# Nanobody design against an Ig-like domain of the CSF-1 receptor

The nanobody covers a surface made mostly of β-strands on an Ig-like C2-type domain of the macrophage colony-stimulating factor 1 receptor. Leucines and aromatic residues lie there among polar and charged side chains, with a loop alongside. All structures and binding outcomes here come from computation, and none has been measured.

Target sequence: AYLNLSSEQNLIQEVTVGEGLNLKVMVEAYPGLQGFNWTYLGPFSDHQPEPKLANATTKDTYRHTFTLSLPRLKPSEAGRYSFLARNPGGWRALTFELTLR

Starting nanobody: QVQLQESGGGLVQAGGSLRLSCAASGSTSDIFVLGWYRQAPGKQRELVAHSILGDDMYYADSVKGRFTISRDNAKNTVYLQMNSLKPEDTAVYYCNAITFRGNFLGKRYWGQGTQVTVSS

The two are predicted to dock like this:
């Protein structure tokens, strides 16, 4: 079993309030995913933001791309975001940090 | 439902140490983040440290090298060892948990907080 998470994006990004932002995680998983989630870790809001989530499946076997969209970044949406996935091989997380300019 | 109870706060002189504990109870099997936040009077709540899946540790720059987060999964308890305390560490410290819920965003839970006061 394997579960690998990666991103073409820098995990630490400087971001500007009011701009759109997409975070993308590529997943290679065998066997297939049992579950996944995007989670806001803070610190600037106690509530999970209500982002638009988009998923895409690549043509490769057991490869998927997951996207978190923040179309108009608010100051309370800066901070850390984690993508969590699991399959029979275990749990893996990939964490982005968005710092305000 | 997850309930979090902090303990270990108190008054300590600068340079001293405290160890905070946070016990989680209820539906704890899906907790993937456990951590600590703090809030000083008149300031925004700030992340101090957290542990993702028990092995990915993050520390705020202001506490790095002085504070250590650890986790005892058998007791569903997270600890914050605070050394070399400074007056600016004075705050209410809150335990925080985030649970995994399938394909939905995780749910965040907070403790009631424990006061840490560092005198000069």
């Amino acid at each position: 079993a394997y579960l690998n998470l990666s991103s073409e994006q820098n995990l630490i990004q400087e971001v500007t309030v009011g701009e759109g932002l997409n975070l993308k995680v590529m997943v290679e998983a065998y066997p297939g995913l049992q579950g996944f989630n995007w989670t806001y870790l803070g610190p600037f809001s106690d509530h999970q933001p209500e982002p638009k989530l988009a998923n895409a499946t690549t043509k490769d076997t057991y490869r998927h791309t997951f996207t978190l969209s923040l179309p108009r970044l608010k100051p309370s949406e800066a901070g850390r975001y984690s993508f969590l996935a699991r399959n029979p091989g275990g749990w893996r997380a990939l964490t982005f940090e968005l710092t305000l300019r | 439902q997850v309930q979090l109870q902090e303990s270990g706060g108190g008054l300590v002189q600068a340079g001293g140490s405290l160890r905070l504990s946070c016990a989680a109870s209820g539906s704890t099997s899906d907790i993937f983040v456990l951590g600590w936040y703090r809030q000083a009077p008149g300031k925004q709540r700030e992340l101090v440290a957290h542990s993702i899946l028990g092995d990915d540790m993050y520390y705020a720059d202001s506490v790095k090298g002085r504070f250590t987060i650890s986790r005892d999964n058998a007791k569903n308890t997270v600890y914050l060892q605070m050394n070399s305390l400074k007056p600016e560490d004075t705050a209410v410290y809150y335990c925080n948990a985030i649970t995994f819920r399938g394909n939905f965003l995780g749910k965040r839970y907070w403790g009631q907080g424990t006061q840490v006061t560092v005198s000069s």

Residues are numbered sequentially along each chain, not by an antibody scheme. At the start, binder F32, L53 and F100 gather around target L84, while binder V33, H50 and I98 meet target L41. Every substitution is in the binder, and each mutant is built from and compared with the running best.

1. S29D, I98L, F104M and G106R together are predicted to strengthen binding. In CDR3, M104 lies against target G35 and F36, where phenylalanine made a backbone hydrogen bond to target N37. R106 rests on target T39 and Q48, which glycine only grazed. Position 29 has no lasting contact either way, and position 98 loosens against target T39 and L41. The new contacts at 104 and 106 may explain the gain, though neither is isolated. All four substitutions carry forward.

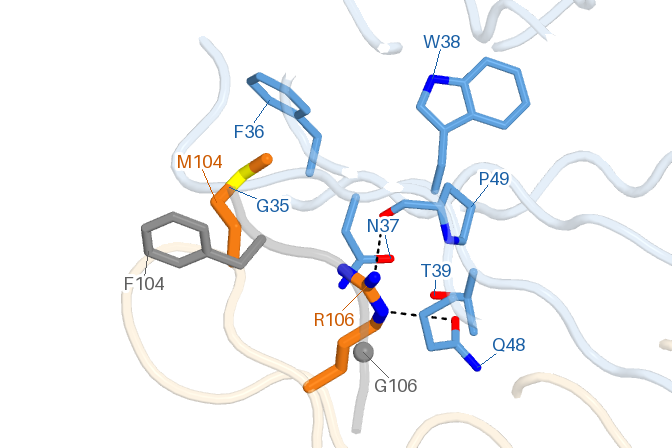
G106R and F104M beside target G35, F36, T39 and Q48, with old side chains gray, new ones orange and target residues blue. Only one of the repeated predictions is pictured each time, with dashes for its possible hydrogen bonds; the text follows the consensus of the predictions, so the two can differ.

2. With D30E and V33A, predicted binding is weaker. In the running best, binder D30 forms a salt bridge with target R86, and binder V33 brushes target L41. Glutamate keeps the charge but lengthens the reach, while alanine removes nonpolar bulk. The mutant cannot be placed reliably, so the cause stays open.

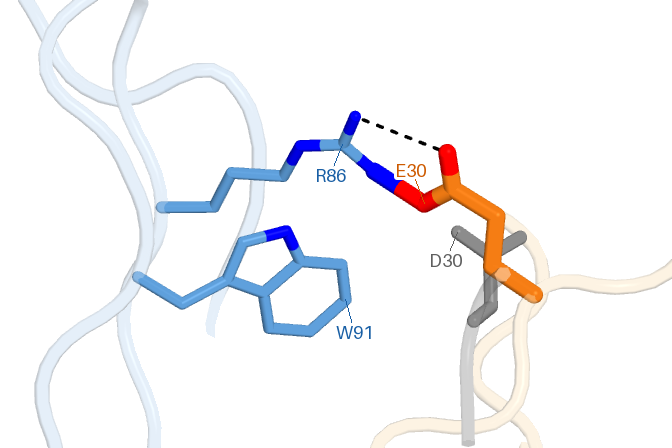
D30E with target R86 and W91.

3. D30I, F32I, I52D and Y58G are predicted to weaken binding greatly, leaving no dependable pose. They remove the charge paired with target R86, the ring against target T39, L84 and W91, and the ring against target R80. They also put a carboxylate where isoleucine met target L41 and T95. Any of these could contribute.

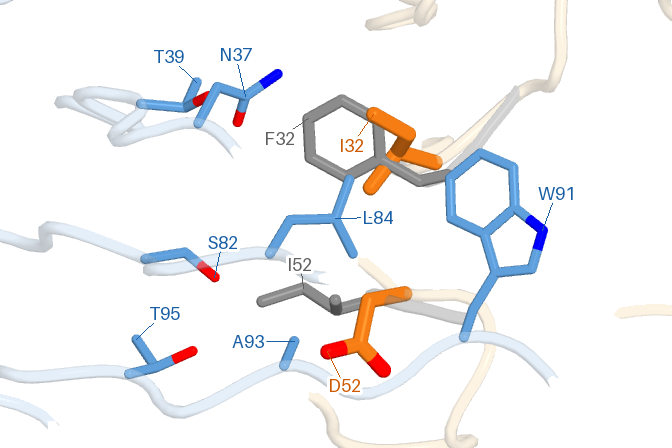
F32I and I52D laid onto the earlier design's pose, near target T39, L84, W91 and T95.

4. L98D leaves predicted binding about the same. Leucine skims target T39 and L41, and aspartate skims only L41. This CDR3 position seems too lightly engaged for even a charge to matter. The running best keeps leucine.

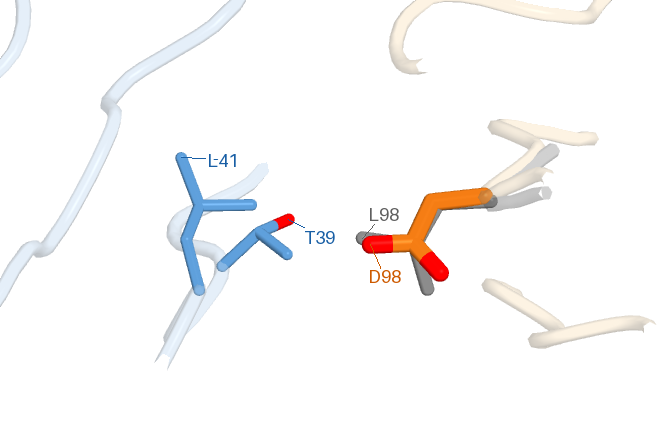
L98D with target T39 and L41.

5. Predicted binding is weaker with D30V, L53I, F100K and R106N. Beforehand, binder L53 and F100 both cover target L84 and W91, binder D30 pairs with target R86, and binder R106 reaches target T39 and Q48. Lysine plausibly suits the nonpolar patch poorly, but the pose is uncertain and the four effects cannot be separated.

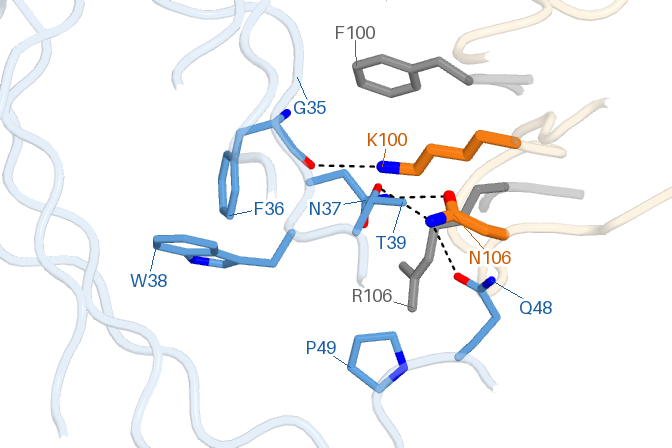
R106N and F100K near target F36, N37, T39 and Q48.

6. I52P alone makes predicted binding much weaker. The CDR2 isoleucine lies against target L41 and T95, and the mutant has no trustworthy placement. Proline restricts the backbone and lacks an amide hydrogen, so it may distort the segment carrying binder H50 and L53.

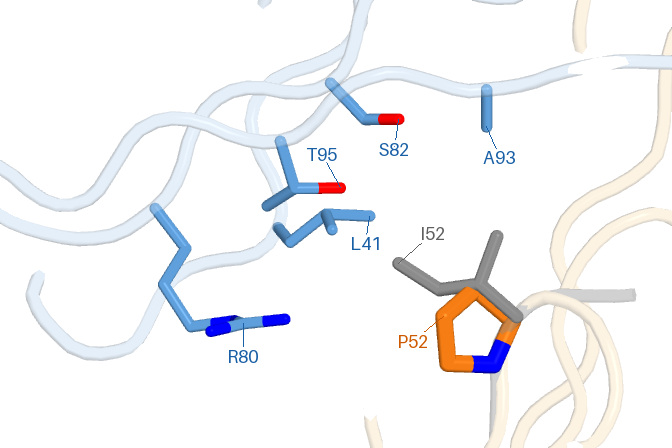
I52P laid onto the earlier design's pose, with target L41, R80 and T95.

7. Y58D with R106Q is predicted to weaken binding. The substitutions replace the tyrosine lying on target R80 and the arginine spanning target T39 and Q48. Aspartate could in principle pair with R80, but no reliable pose emerges to support this, and either change may be responsible.

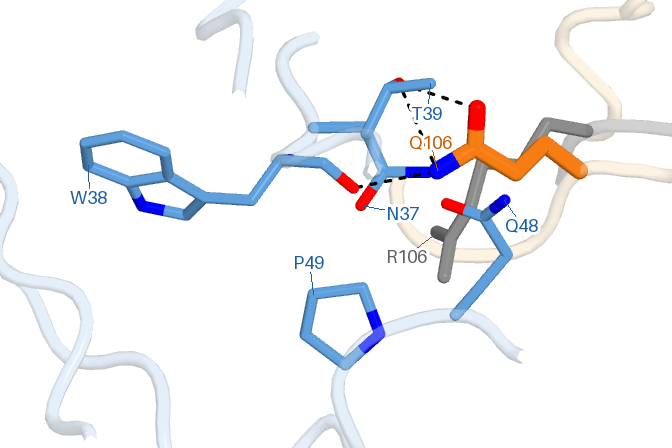
R106Q near target N37, T39 and Q48.

8. With D30F, predicted binding is much stronger. This CDR1 position gives up its salt bridge to target R86 and sets a ring against target W91. Binder M104 also reaches W91, while binder F32 trades target T39 for S82 and A93. Covering the tryptophan is probably worth more than an ion pair that competes with water. This mutant becomes the running best.

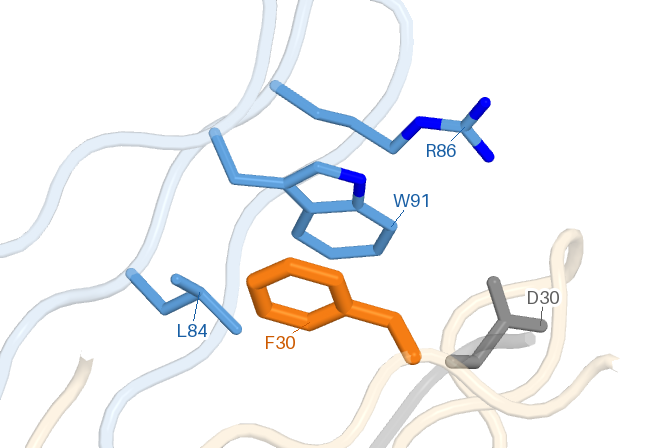
D30F with target L84, R86 and W91.

9. F100M makes little difference to predicted binding. Methionine loses the ring's contact with target N37 but still covers target L84 and W91, and contacts elsewhere are both gained and lost. Nonpolar bulk appears sufficient here, even without a ring. The running best retains phenylalanine.

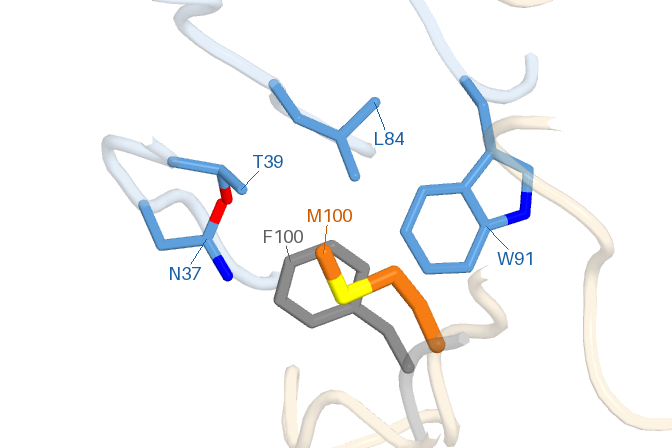
F100M with target N37, L84 and W91.

10. I52V is predicted to strengthen binding. Isoleucine presses on target L41, whereas valine sits lightly among target L41, R80, S82, A93 and T95. These contacts do not clearly explain the gain, though a smaller β-branched side chain may let its neighbours settle more easily. Valine carries forward.

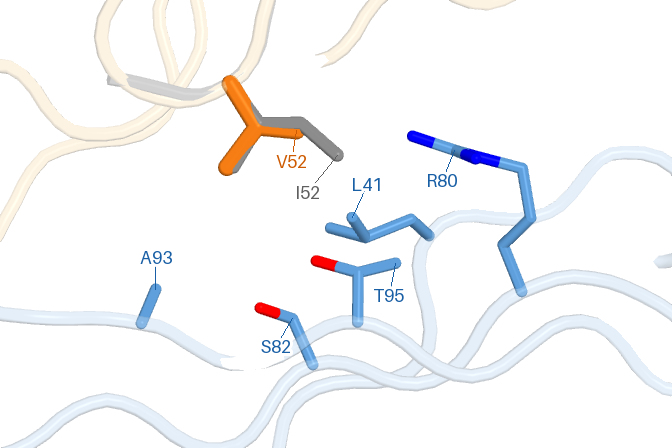
I52V among target L41, R80, S82, A93 and T95.

11. F32Y, V33I, G102L and R106Q make predicted binding far weaker. Binder Y32 gains a hydrogen bond to target S82 but loses contact with target A93. Binder I33 still meets target L41, and binder L102 adds contact with target R86. Glutamine at 106 loses arginine's hydrogen bond to target N37 and its close fit against T39 and Q48. That loss, or the cost of burying a hydroxyl at 32, may outweigh the additions.

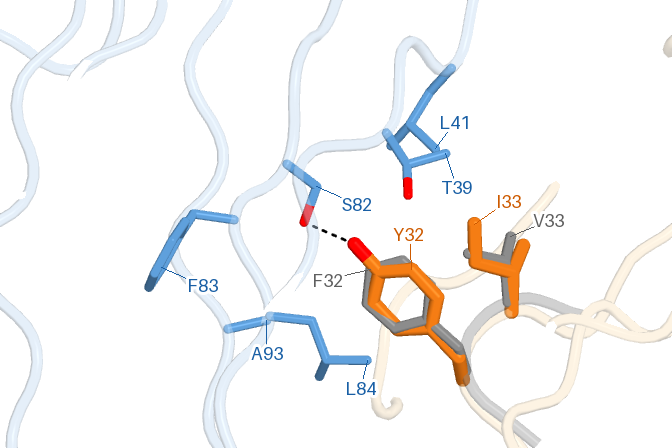
F32Y and V33I with target L41, S82, L84 and A93.

12. Predicted binding is stronger with F30L and G102R. Leucine covers target L84 and W91, as phenylalanine does in the running best. Binder R102 keeps the backbone hydrogen bond to target R86 and now lies against that residue despite their like charges. Binder M104 gains target L84, and binder R106 adds a hydrogen bond to target T39. The extra contact may outweigh the repulsion, but neither substitution is tested alone. Both are kept.

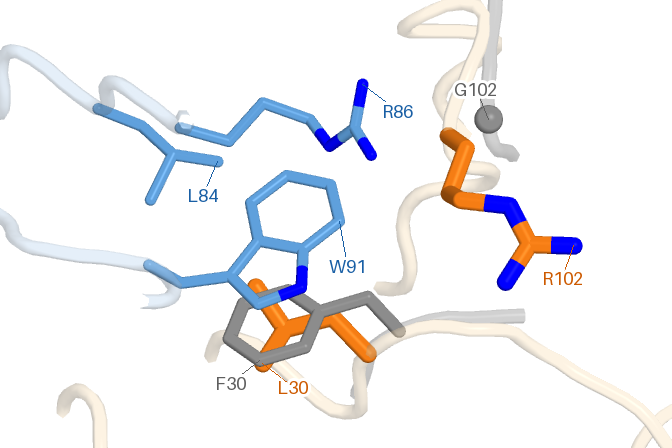
F30L and G102R with target L84, R86 and W91.

13. F100N and M104E are predicted to weaken binding sharply. Asparagine leaves target W91 and only grazes N37 and L84. Glutamate holds none of methionine's contacts with target G35, F36, L84, R86 and W91. The pose shifts, and binder F32 loses target S82 and A93. These polar side chains seem a poor cover for a largely nonpolar patch.

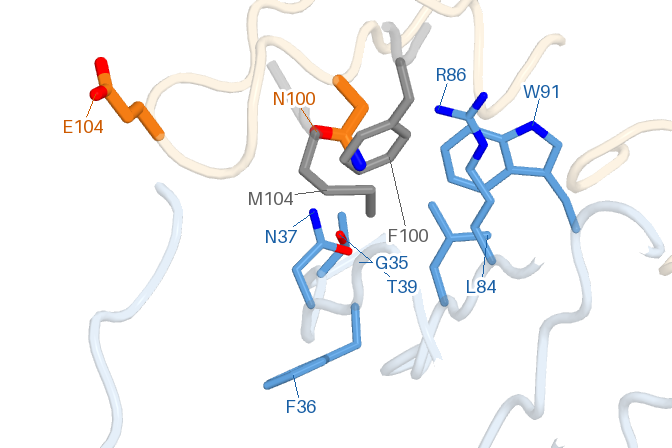
F100N and M104E near target G35, F36, L84 and W91.

14. After R101D, predicted binding is essentially unchanged. Either side chain makes only glancing contact with target W91, which probably explains why the charge reversal is tolerated. The close approach of charges between binder R102 and target R86 disappears without evident benefit. Arginine stays at 101.

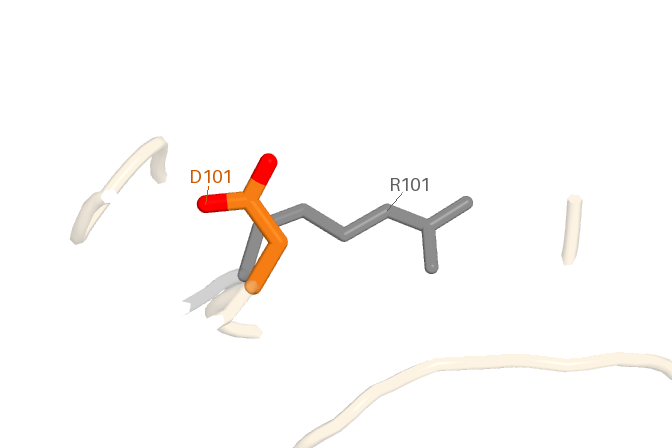
R101D, with no target residue near enough to be drawn.

15. L98I, a return to the starting residue, keeps predicted binding about level. Both isomers touch target T39 and L41 only lightly. New contacts elsewhere, including a salt bridge from binder R45 to target D46, bring no clear advantage, and leucine remains.

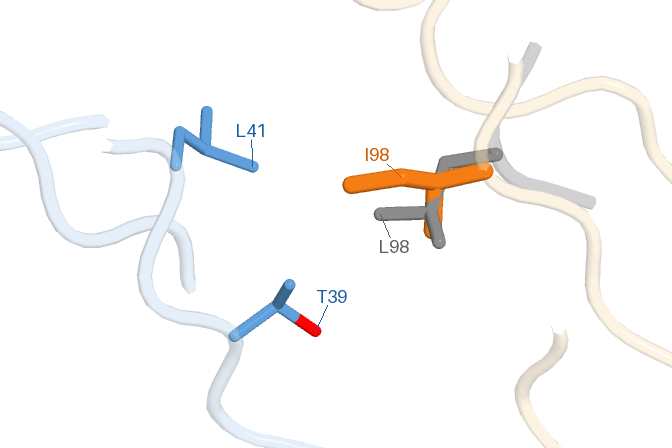
L98I with target T39 and L41.

16. M104Q is predicted to weaken binding. Methionine fits against target G35, F36, L84, R86 and W91, while glutamine merely skims target Q34 through N37. The two are similar in length, so this single substitution suggests that the site favors nonpolar character.

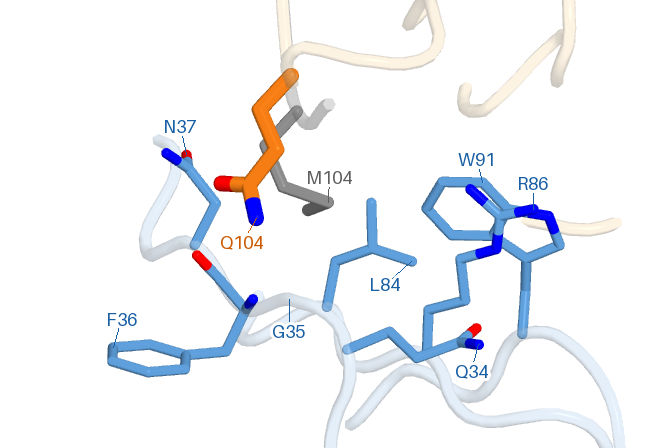
M104Q near target G35, F36, L84, R86 and W91.

The best design overall is mutant 12, with predicted binding far stronger than at the start and a confidently modelled interface. It carries S29D, D30L, I52V, I98L, G102R, F104M and G106R.

Final nanobody: QVQLQESGGGLVQAGGSLRLSCAASGSTDLIFVLGWYRQAPGKQRELVAHSVLGDDMYYADSVKGRFTISRDNAKNTVYLQMNSLKPEDTAVYYCNALTFRRNMLRKRYWGQGTQVTVSS

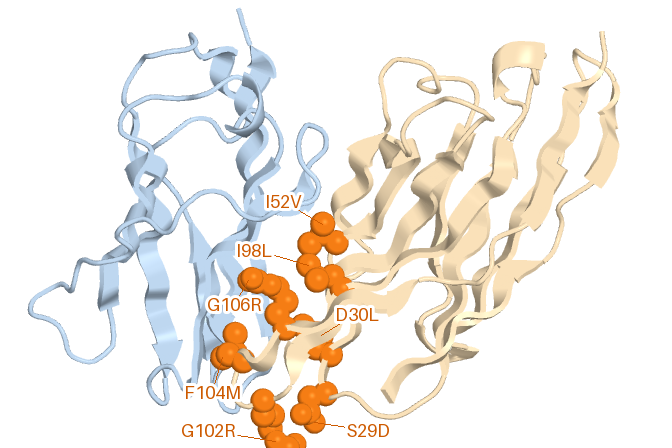
The whole final complex, with the target pale blue, the binder pale orange and side chains that differ from the start as orange spheres.

The predictions chiefly favor a nonpolar cover over target L84, W91 and their neighbours. The binder supplies it with phenylalanine or leucine at 30, phenylalanine at 32, phenylalanine or methionine at 100, and methionine at 104. Single substitutions support the choices at 30, 100 and 104, whereas position 32 changes only in combinations.

Around that patch, the models favor valine at binder position 52, with binder L53 on target R92 and A93, and binder H50, D56 and Y58 around target R80. Arginine appears to suit binder position 106, facing target N37, T39 and Q48, and position 102, against target R86, though neither is isolated. Binder positions 98 and 101 contribute little contact and tolerate aspartate.

The predictions argue against proline at 52, aspartate at 30 and polar replacements at 104. With less certainty, since the evidence comes from combined substitutions, they also disfavor polar or charged residues at 100 and replacing binder F32, Y58 or R106.